A phenylalanine in a long C-terminal loop marks one end of the binding site on this target, a DUF2849 domain-containing protein from Acetobacteraceae. From there the site runs past a proline and an arginine-bearing helix to a short leucine-leucine-aspartate loop. The binder is a 72-residue minibinder that lays two helices across this surface.

Target: MKRPVRLSSGEKLVLTANRLLDGRIVWWGTGGSWEPRLAKALLLDPDGAEQVLEEAQKTSQRDGVVGIYEVAVRDTTPAEPVTVREKIRAHGPTVHPQFAVETEQ

Starting binder: SRELEEYARGLKEEIDTFIKNKRINIQVIRAAEKRSGGKLTPELIFLRKFLRKIERYIRVYKKVRQKVLREI

Computed backbone of the complex, before any changes:
Amino acid sequence: MKRPVRLSSGEKLVLTANRLLDGRIVWWGTGGSWEPRLAKALLLDPDGAEQVLEEAQKTSQRDGVVGIYEVAVRDTTPAEPVTVREKIRAHGPTVHPQFAVETEQ
Amino acid sequence: SRELEEYARGLKEEIDTFIKNKRINIQVIRAAEKRSGGKLTPELIFLRKFLRKIERYIRVYKKVRQKVLREI
């Protein structure tokens, strides 16, 4: 599913997806492969993002990922997602430590 | 607050995505079971391990979302 993303000044695009079998959230990397960390994501200008998205979608079955889409990030070091949903994807469900939970084994 | 509502909504969207992944993984497991005639194979061991990972994501994300909702 493609969705144009509006960018503000100082923002870039990254691609994200989920691994099909284990659900892991991943980011399209500079080496043309999916990375588990946002810090390794390829930062894209809007002009080039459509071509890269198309390429990533062509290989998605081989790569074992689903739901590829564009995400706005601040062009900082390290890049930081703009929206809360994408902060959750990048950092996990406890982006605010006060909501941390103990995990069951 | 609006910030907490957006947080809860973001968690729900990720939960829904994990549920879709879970459904697909279950279909893959069922197909692998048919291929093996019900016998345990390395493929089934890995697939069931991945299913447990998805189920843990869902459980943890739901718990966090419940805490966020209590603060709204």
């Amino acid at each position: 599913m493609k969705r144009p993303v509006r960018l503000s000044s100082g923002e870039k695009l990254v691609l994200t997806a989920n691994r099909l079998l284990d659900g892991r959230i991943v980011w399209w990397g500079t080496g043309g492969s999916w990375e588990p960390r946002l810090a390794k994501a390829l930062l894209l200008d809007p002009d080039g993002a459509e071509q890269v998205l198309e390429e990533a979608q062509k290989t998605s079955q081989r790569d074992g990922v689903v739901g590829i889409y564009e995400v706005a990030v601040r062009d900082t070091t390290p890049a930081e997602p703009v929206t809360v949903r994408e902060k959750i994807r990048a950092h996990g469900p406890t982006v605010h430590p006060q909501f941390a939970v103990e995990t069951e084994q | 607050s609006r910030e907490l509502e957006e947080y809860a909504r973001g968690l729900k969207e990720e939960i829904d995505t994990f549920i879709k992944n879970k459904r697909i993984n279950i279909q893959v497991i069922r197909a692998a079971e048919k291929r093996s005639g019900g016998k345990l194979t390395p493929e089934l061991i890995f697939l069931r391990k991945f299913l447990r990972k998805i189920e843990r994501y869902i459980r943890v994300y739901k718990k966090v979302r419940q805490k966020v909702l209590r603060e709204i």

All structures and effects here come from structure prediction rather than measurement, and real binding may differ. Each variant is made from, and compared with, the best design so far, called the parent.

The first variant combines Y7→L and T17→Y in the binder's first helix. Y7 packs against target V84, I88, V95, H96 and F99 and hydrogen-bonds to the backbone of P93 and V95, while T17 only grazes target N18 and R85. The pair is predicted to be strongly deleterious. The binder can no longer be placed with confidence. Losing the tyrosine's network is a plausible cause, but the substitutions cannot be judged separately.

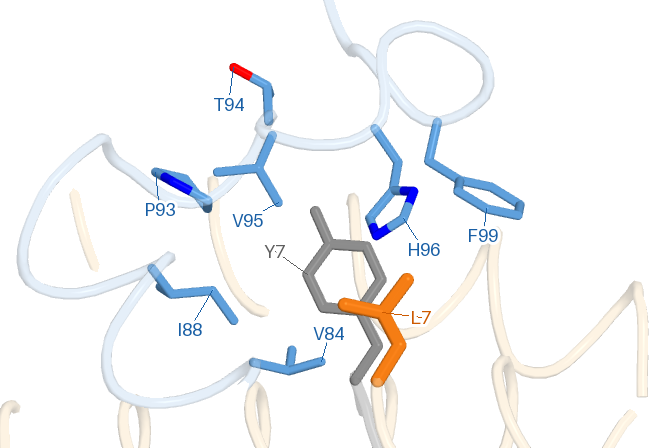
Y7→L among target V84, I88, P93, V95, H96 and F99, with the old side chain gray, the new one orange and target residues blue. Dashes in these pictures mark polar contacts in a single prediction; only those that persist from model to model count as bonds in the text.

F18→R replaces a first-helix phenylalanine that brushes target N18, G23 and I25. The modelled interaction gets weaker. The arginine packs on I25 and hydrogen-bonds to the G23 backbone, and other hydrogen bonds appear nearby, but binder N21 loses the backbone of target R19 and binder L47 leaves target L21. The rearrangement may cost more than it returns.

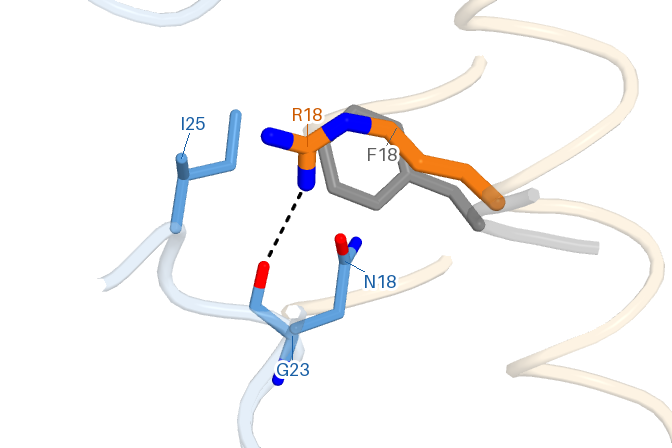
F18→R beside target N18, G23 and I25.

L11→A shortens a first-helix leucine that rests on target I88 and P93. The predicted effect is severely deleterious, and no reliable binding pose remains. A methyl group probably cannot reach across to this hydrophobic patch, leaving a gap in the interface.

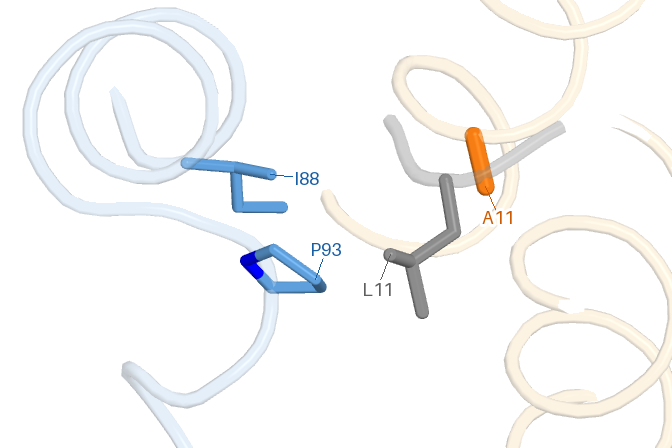
L11→A opposite target I88 and P93.

Y7→M changes only the binder tyrosine that lies among target V84, I88, V95, H96 and F99. It is predicted to be neutral, and the parent stays. Methionine keeps V84, H96 and F99 but makes none of the backbone hydrogen bonds. Those bonds therefore look dispensable, at least when a long, flexible hydrophobic side chain occupies the site.

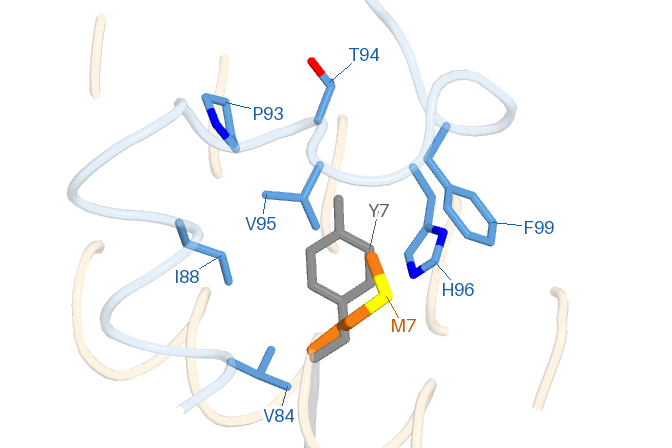
Y7→M among target V84, I88, P93, V95, H96 and F99.

In the binder's second helix, I54→D alters a residue that packs against target D22. The modelled interaction becomes much weaker. The aspartate only skims target L20, D22 and G23, and the binder's N21 and L47 lose their contacts with target R19 and L21, respectively. Lost packing and repulsion between neighbouring carboxylates are the likely reasons.

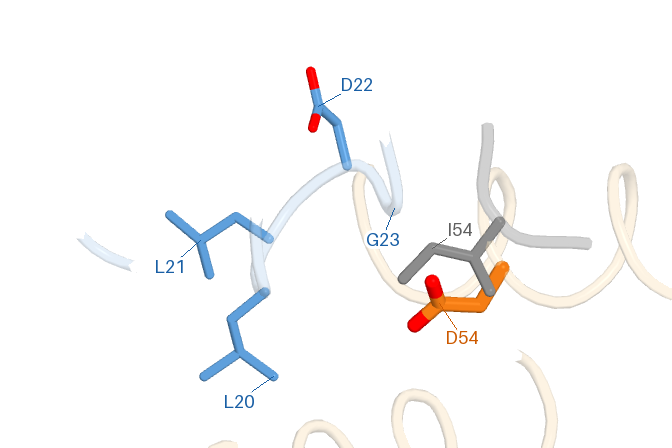
I54→D near target L20, L21, D22 and G23.

E14→Q removes the charge from a first-helix glutamate that forms salt bridges with target R85 and R89. This is predicted to be highly deleterious. Glutamine still packs on R89 and hydrogen-bonds to it, but the salt bridges are gone. Since the side chains are nearly the same shape, the charge appears to be what matters.

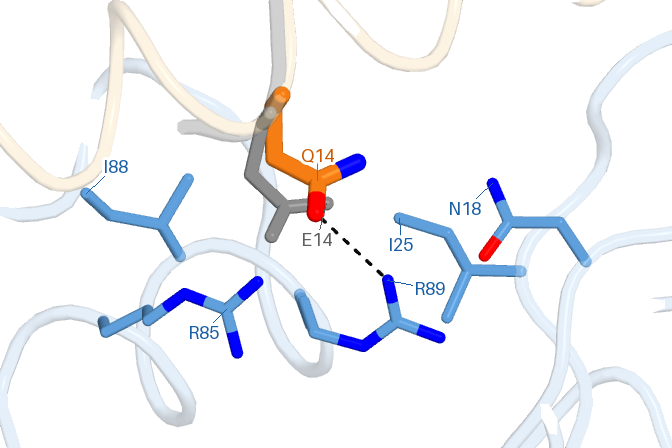
E14→Q with target R85, I88 and R89.

N25→Y puts an aromatic ring where a first-helix asparagine hydrogen-bonds to the backbone of target L21. The modelled interaction weakens sharply. Tyrosine lies against target L20 and L21 without that bond, while binder N21, L47 and I54 lose contacts along the same stretch. The ring may push the helices off the loop as well as depriving the backbone of a polar partner.

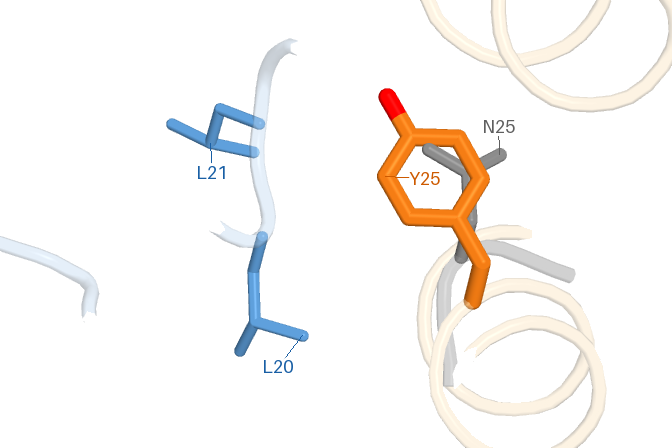
N25→Y beside target L20 and L21.

T17→F enlarges the binder threonine that lightly touches target N18 and R85. The substitution is predicted to be strongly deleterious. Phenylalanine gains packing on target N18, V66 and G67, so the contacts do not explain the result. It does suggest that the tyrosine placed here could have contributed to the first variant's decline.

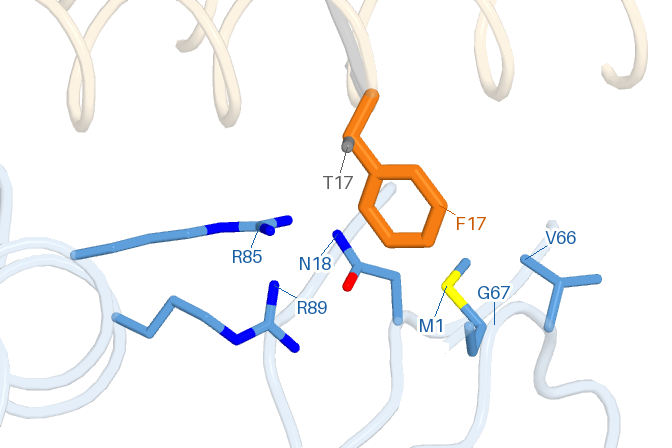
T17→F near target N18, V66, G67 and R85.

Y61→I replaces a second-helix tyrosine lying against target P93. The computed interaction is weaker. Isoleucine still reaches P93 and some contacts form elsewhere, but binder Y7 loses its hydrogen bond to the backbone of target V95. Aromatic rings often stack well on proline, and a branched side chain may be a poorer match.

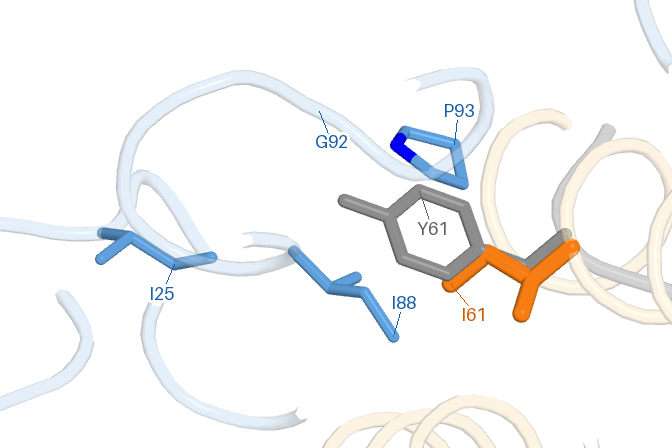
Y61→I with target I25, I88, G92 and P93.

R59→H changes a second-helix arginine that has no lasting contact with the target. The prediction is neutral, and the substitution is not kept. Histidine finds no steady partner either, as one would expect outside the interface.

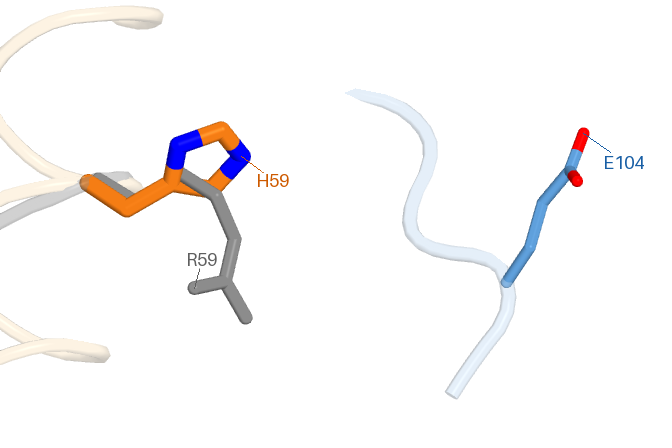
R59→H, with target E104 in view.

V64→R introduces a long, charged side chain where a second-helix valine nestles against target P93, T94 and V101. It is predicted to be very deleterious, leaving the binder's position on the target uncertain. Arginine is probably too large and too polar for this spot.

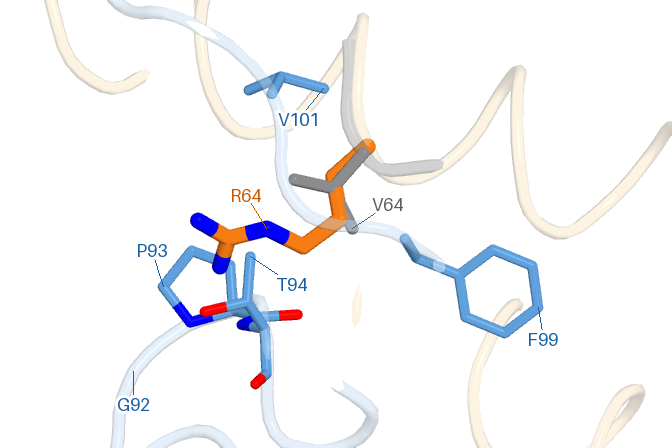
V64→R laid onto the parent's pose, beside target P93, T94, F99 and V101.

V28→K and F50→Y come together, one in each binder helix. V28 touches target L21, and F50 covers L21 and D22. The modelled interaction gets far weaker. Lysine shifts to target L20 and tyrosine keeps the phenylalanine's partners, while binder N21 and L47 again lose target R19 and L21. Either the charge beside the leucines or the added hydroxyl could be responsible.

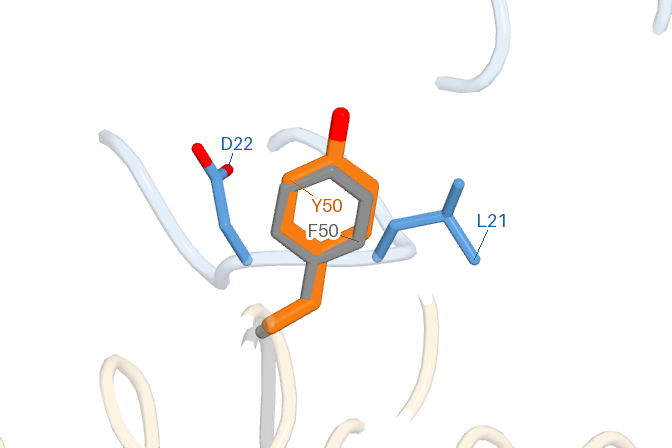
F50→Y against target L21 and D22.

L11→V and I24→V each trim a carbon from the first helix, where L11 meets target I88 and P93 and I24 meets target L20. Together they are predicted to be strongly deleterious, and no dependable pose emerges. The earlier alanine result casts suspicion on position 11, although this variant does not isolate it.

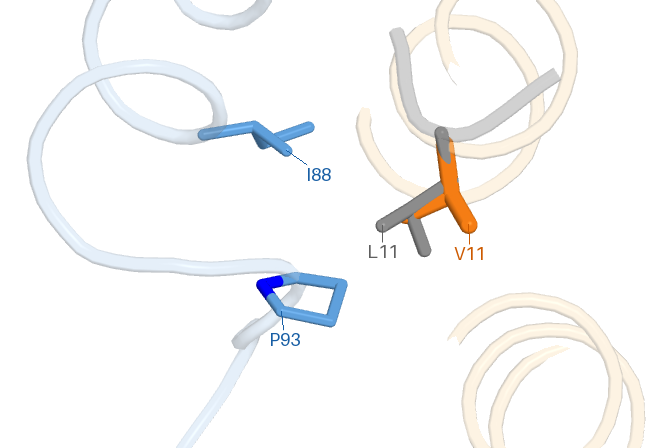
L11→V opposite target I88 and P93.

E13→Q and E71→A remove two of the binder's negative charges. E13, in the first helix, forms a salt bridge with target R85, and E71, at the end of the second, leans on target F99. The pair is predicted to be beneficial and becomes the parent. Glutamine still packs on R85 without the salt bridge, and alanine still touches F99. A nonpolar neighbour may suit that ring better, and binder E14 already pairs with R85, but neither substitution can take the credit alone.

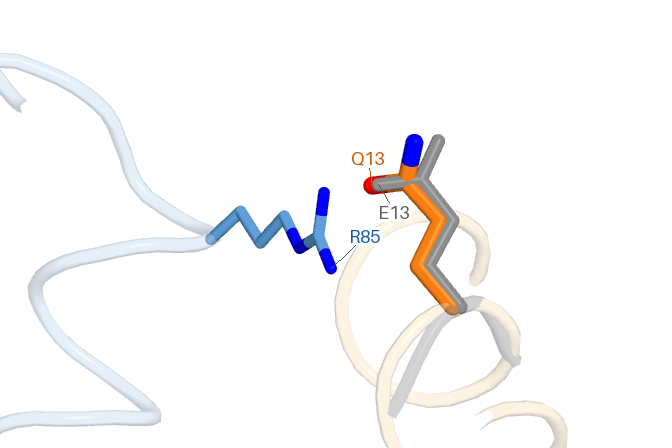
E13→Q beside target R85.

N25→V exchanges the binder asparagine that hydrogen-bonds to the target L21 backbone for a small hydrophobic residue. The modelled interaction weakens. Valine packs on L21 but cannot make the bond, and binder V28 loses its contact with that leucine. As tyrosine also fares poorly here, the common cause is probably the missing backbone hydrogen bond.

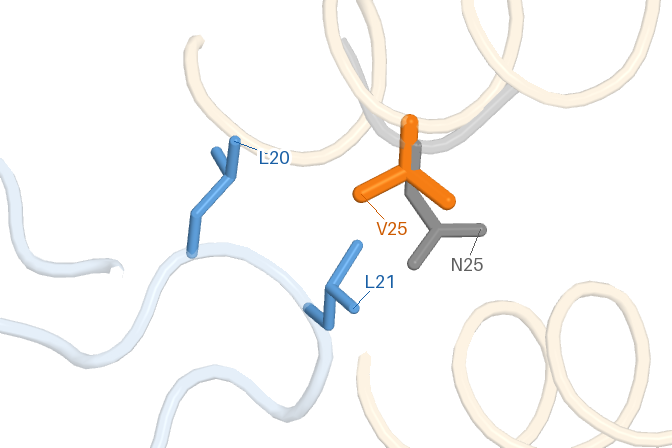
N25→V beside target L20 and L21.

F50→G removes the second-helix ring that covers target L21 and D22. The modelled interaction gets stronger, and this variant is the new parent. Glycine hardly reaches the loop and binder V28 loses target L21, but binder N21 now packs on target L20, binder N25 bonds to the L20 backbone, and binder I54 reaches target G23. Removing the bulk seems to let the neighbouring residues settle around the loop.

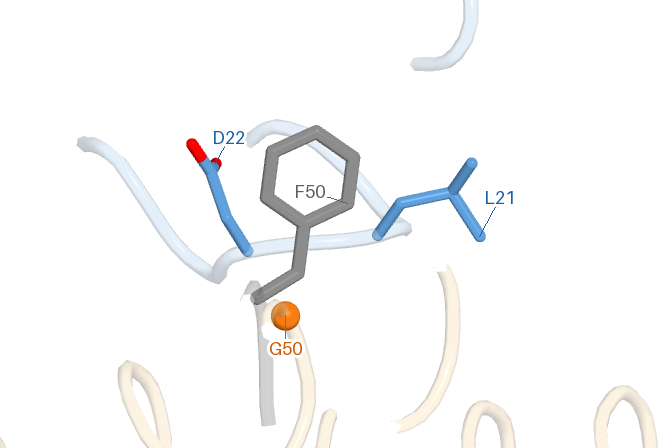
F50→G near target L21 and D22.

K39→E reverses a charge in the binder's connecting loop, where the lysine makes no steady target contact. It is predicted to be neutral and is not carried forward. Glutamate also stays clear of the target, and binder N21 loses its packing on target L20 at no evident cost.

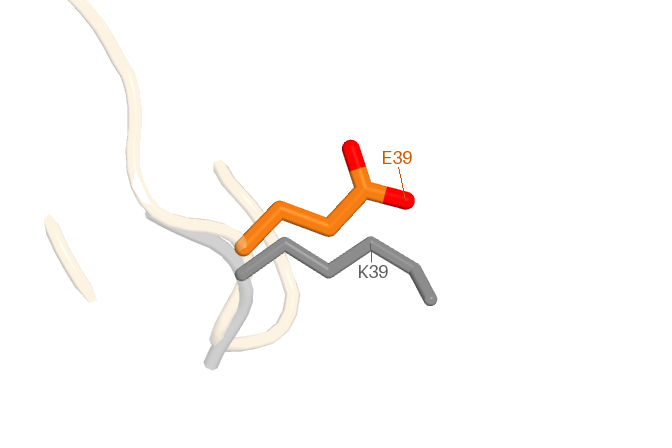
K39→E, with no target residue close enough to be drawn.

Q13→E restores the first-helix glutamate, while V64→I adds a carbon in the second helix. In the parent, Q13 lies against target R85, and V64 against target P93 and T94. The modelled interaction is essentially unchanged, so the parent stands. The R85 salt bridge returns, isoleucine touches target P93 and V101, and binder Y61 loses target I88. Both substitutions may be tolerated, or their effects may cancel.

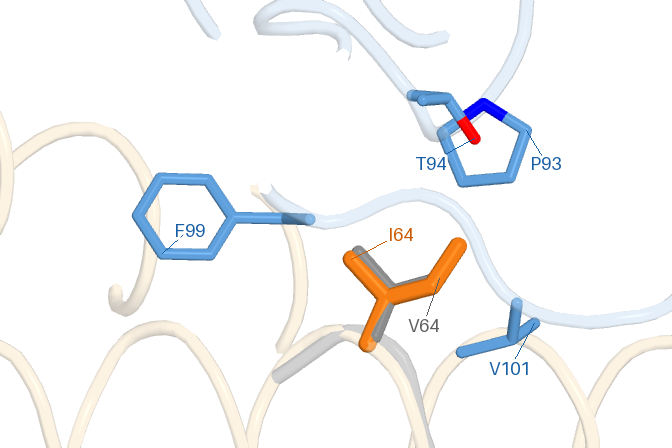
V64→I among target P93, T94, F99 and V101.

I24→L moves the branch point of the first-helix side chain that packs on target L20. The substitution is predicted to be beneficial and is kept. Leucine reaches target V66 instead, binder V28 takes up L20, and the hydrogen bond from binder N21 moves from the backbone of target R19 to that of L20. With size unchanged, the gain probably reflects shape, perhaps helped by leucine's greater preference for helices.

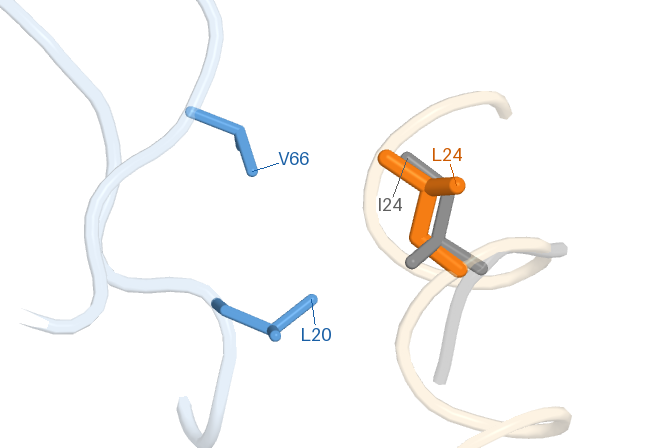
I24→L with target L20 and V66.

That variant is the best overall. It carries E13→Q, I24→L, F50→G and E71→A, its interface is confidently predicted, and its modelled interaction is much stronger than that of the starting binder.

Final binder: SRELEEYARGLKQEIDTFIKNKRLNIQVIRAAEKRSGGKLTPELIFLRKGLRKIERYIRVYKKVRQKVLRAI

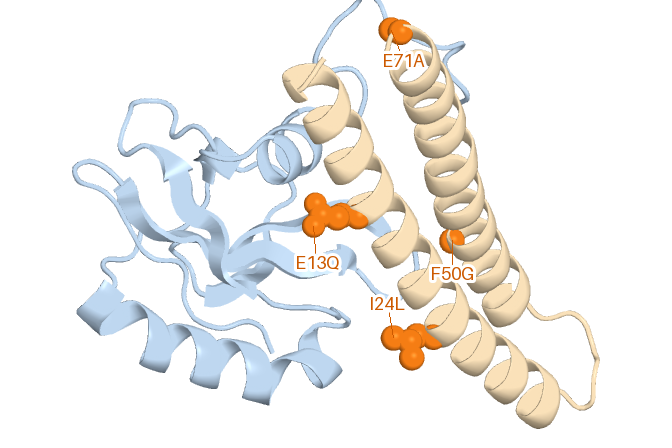
The final complex, with the target pale blue, the binder pale orange and the side chains that differ from the start as orange spheres.

The predictions favor a binder that covers the target's hydrophobic surface around I88, P93 and F99 with closely fitted side chains. On the binder, that means tyrosine or methionine at 7, a full-length leucine at 11, tyrosine over isoleucine at 61, and valine or possibly isoleucine at 64. Target R85 and R89 call for a negative charge at binder position 14, whereas the glutamates at 13 and 71 can be replaced together by glutamine and alanine.

Around the target loop from L20 to G23, the favored binder has asparagine at 25 to hydrogen-bond to the backbone, isoleucine at 54, glycine at 50 to leave room, and leucine at 24 to reach nearby target V66. The models argue against an acid facing target D22, arginine at binder 18 or 64, aromatic rings at 17 or 25, and a shortened side chain at 11. Binder positions 39 and 59 lie outside the interface and appear indifferent to the substitutions tried.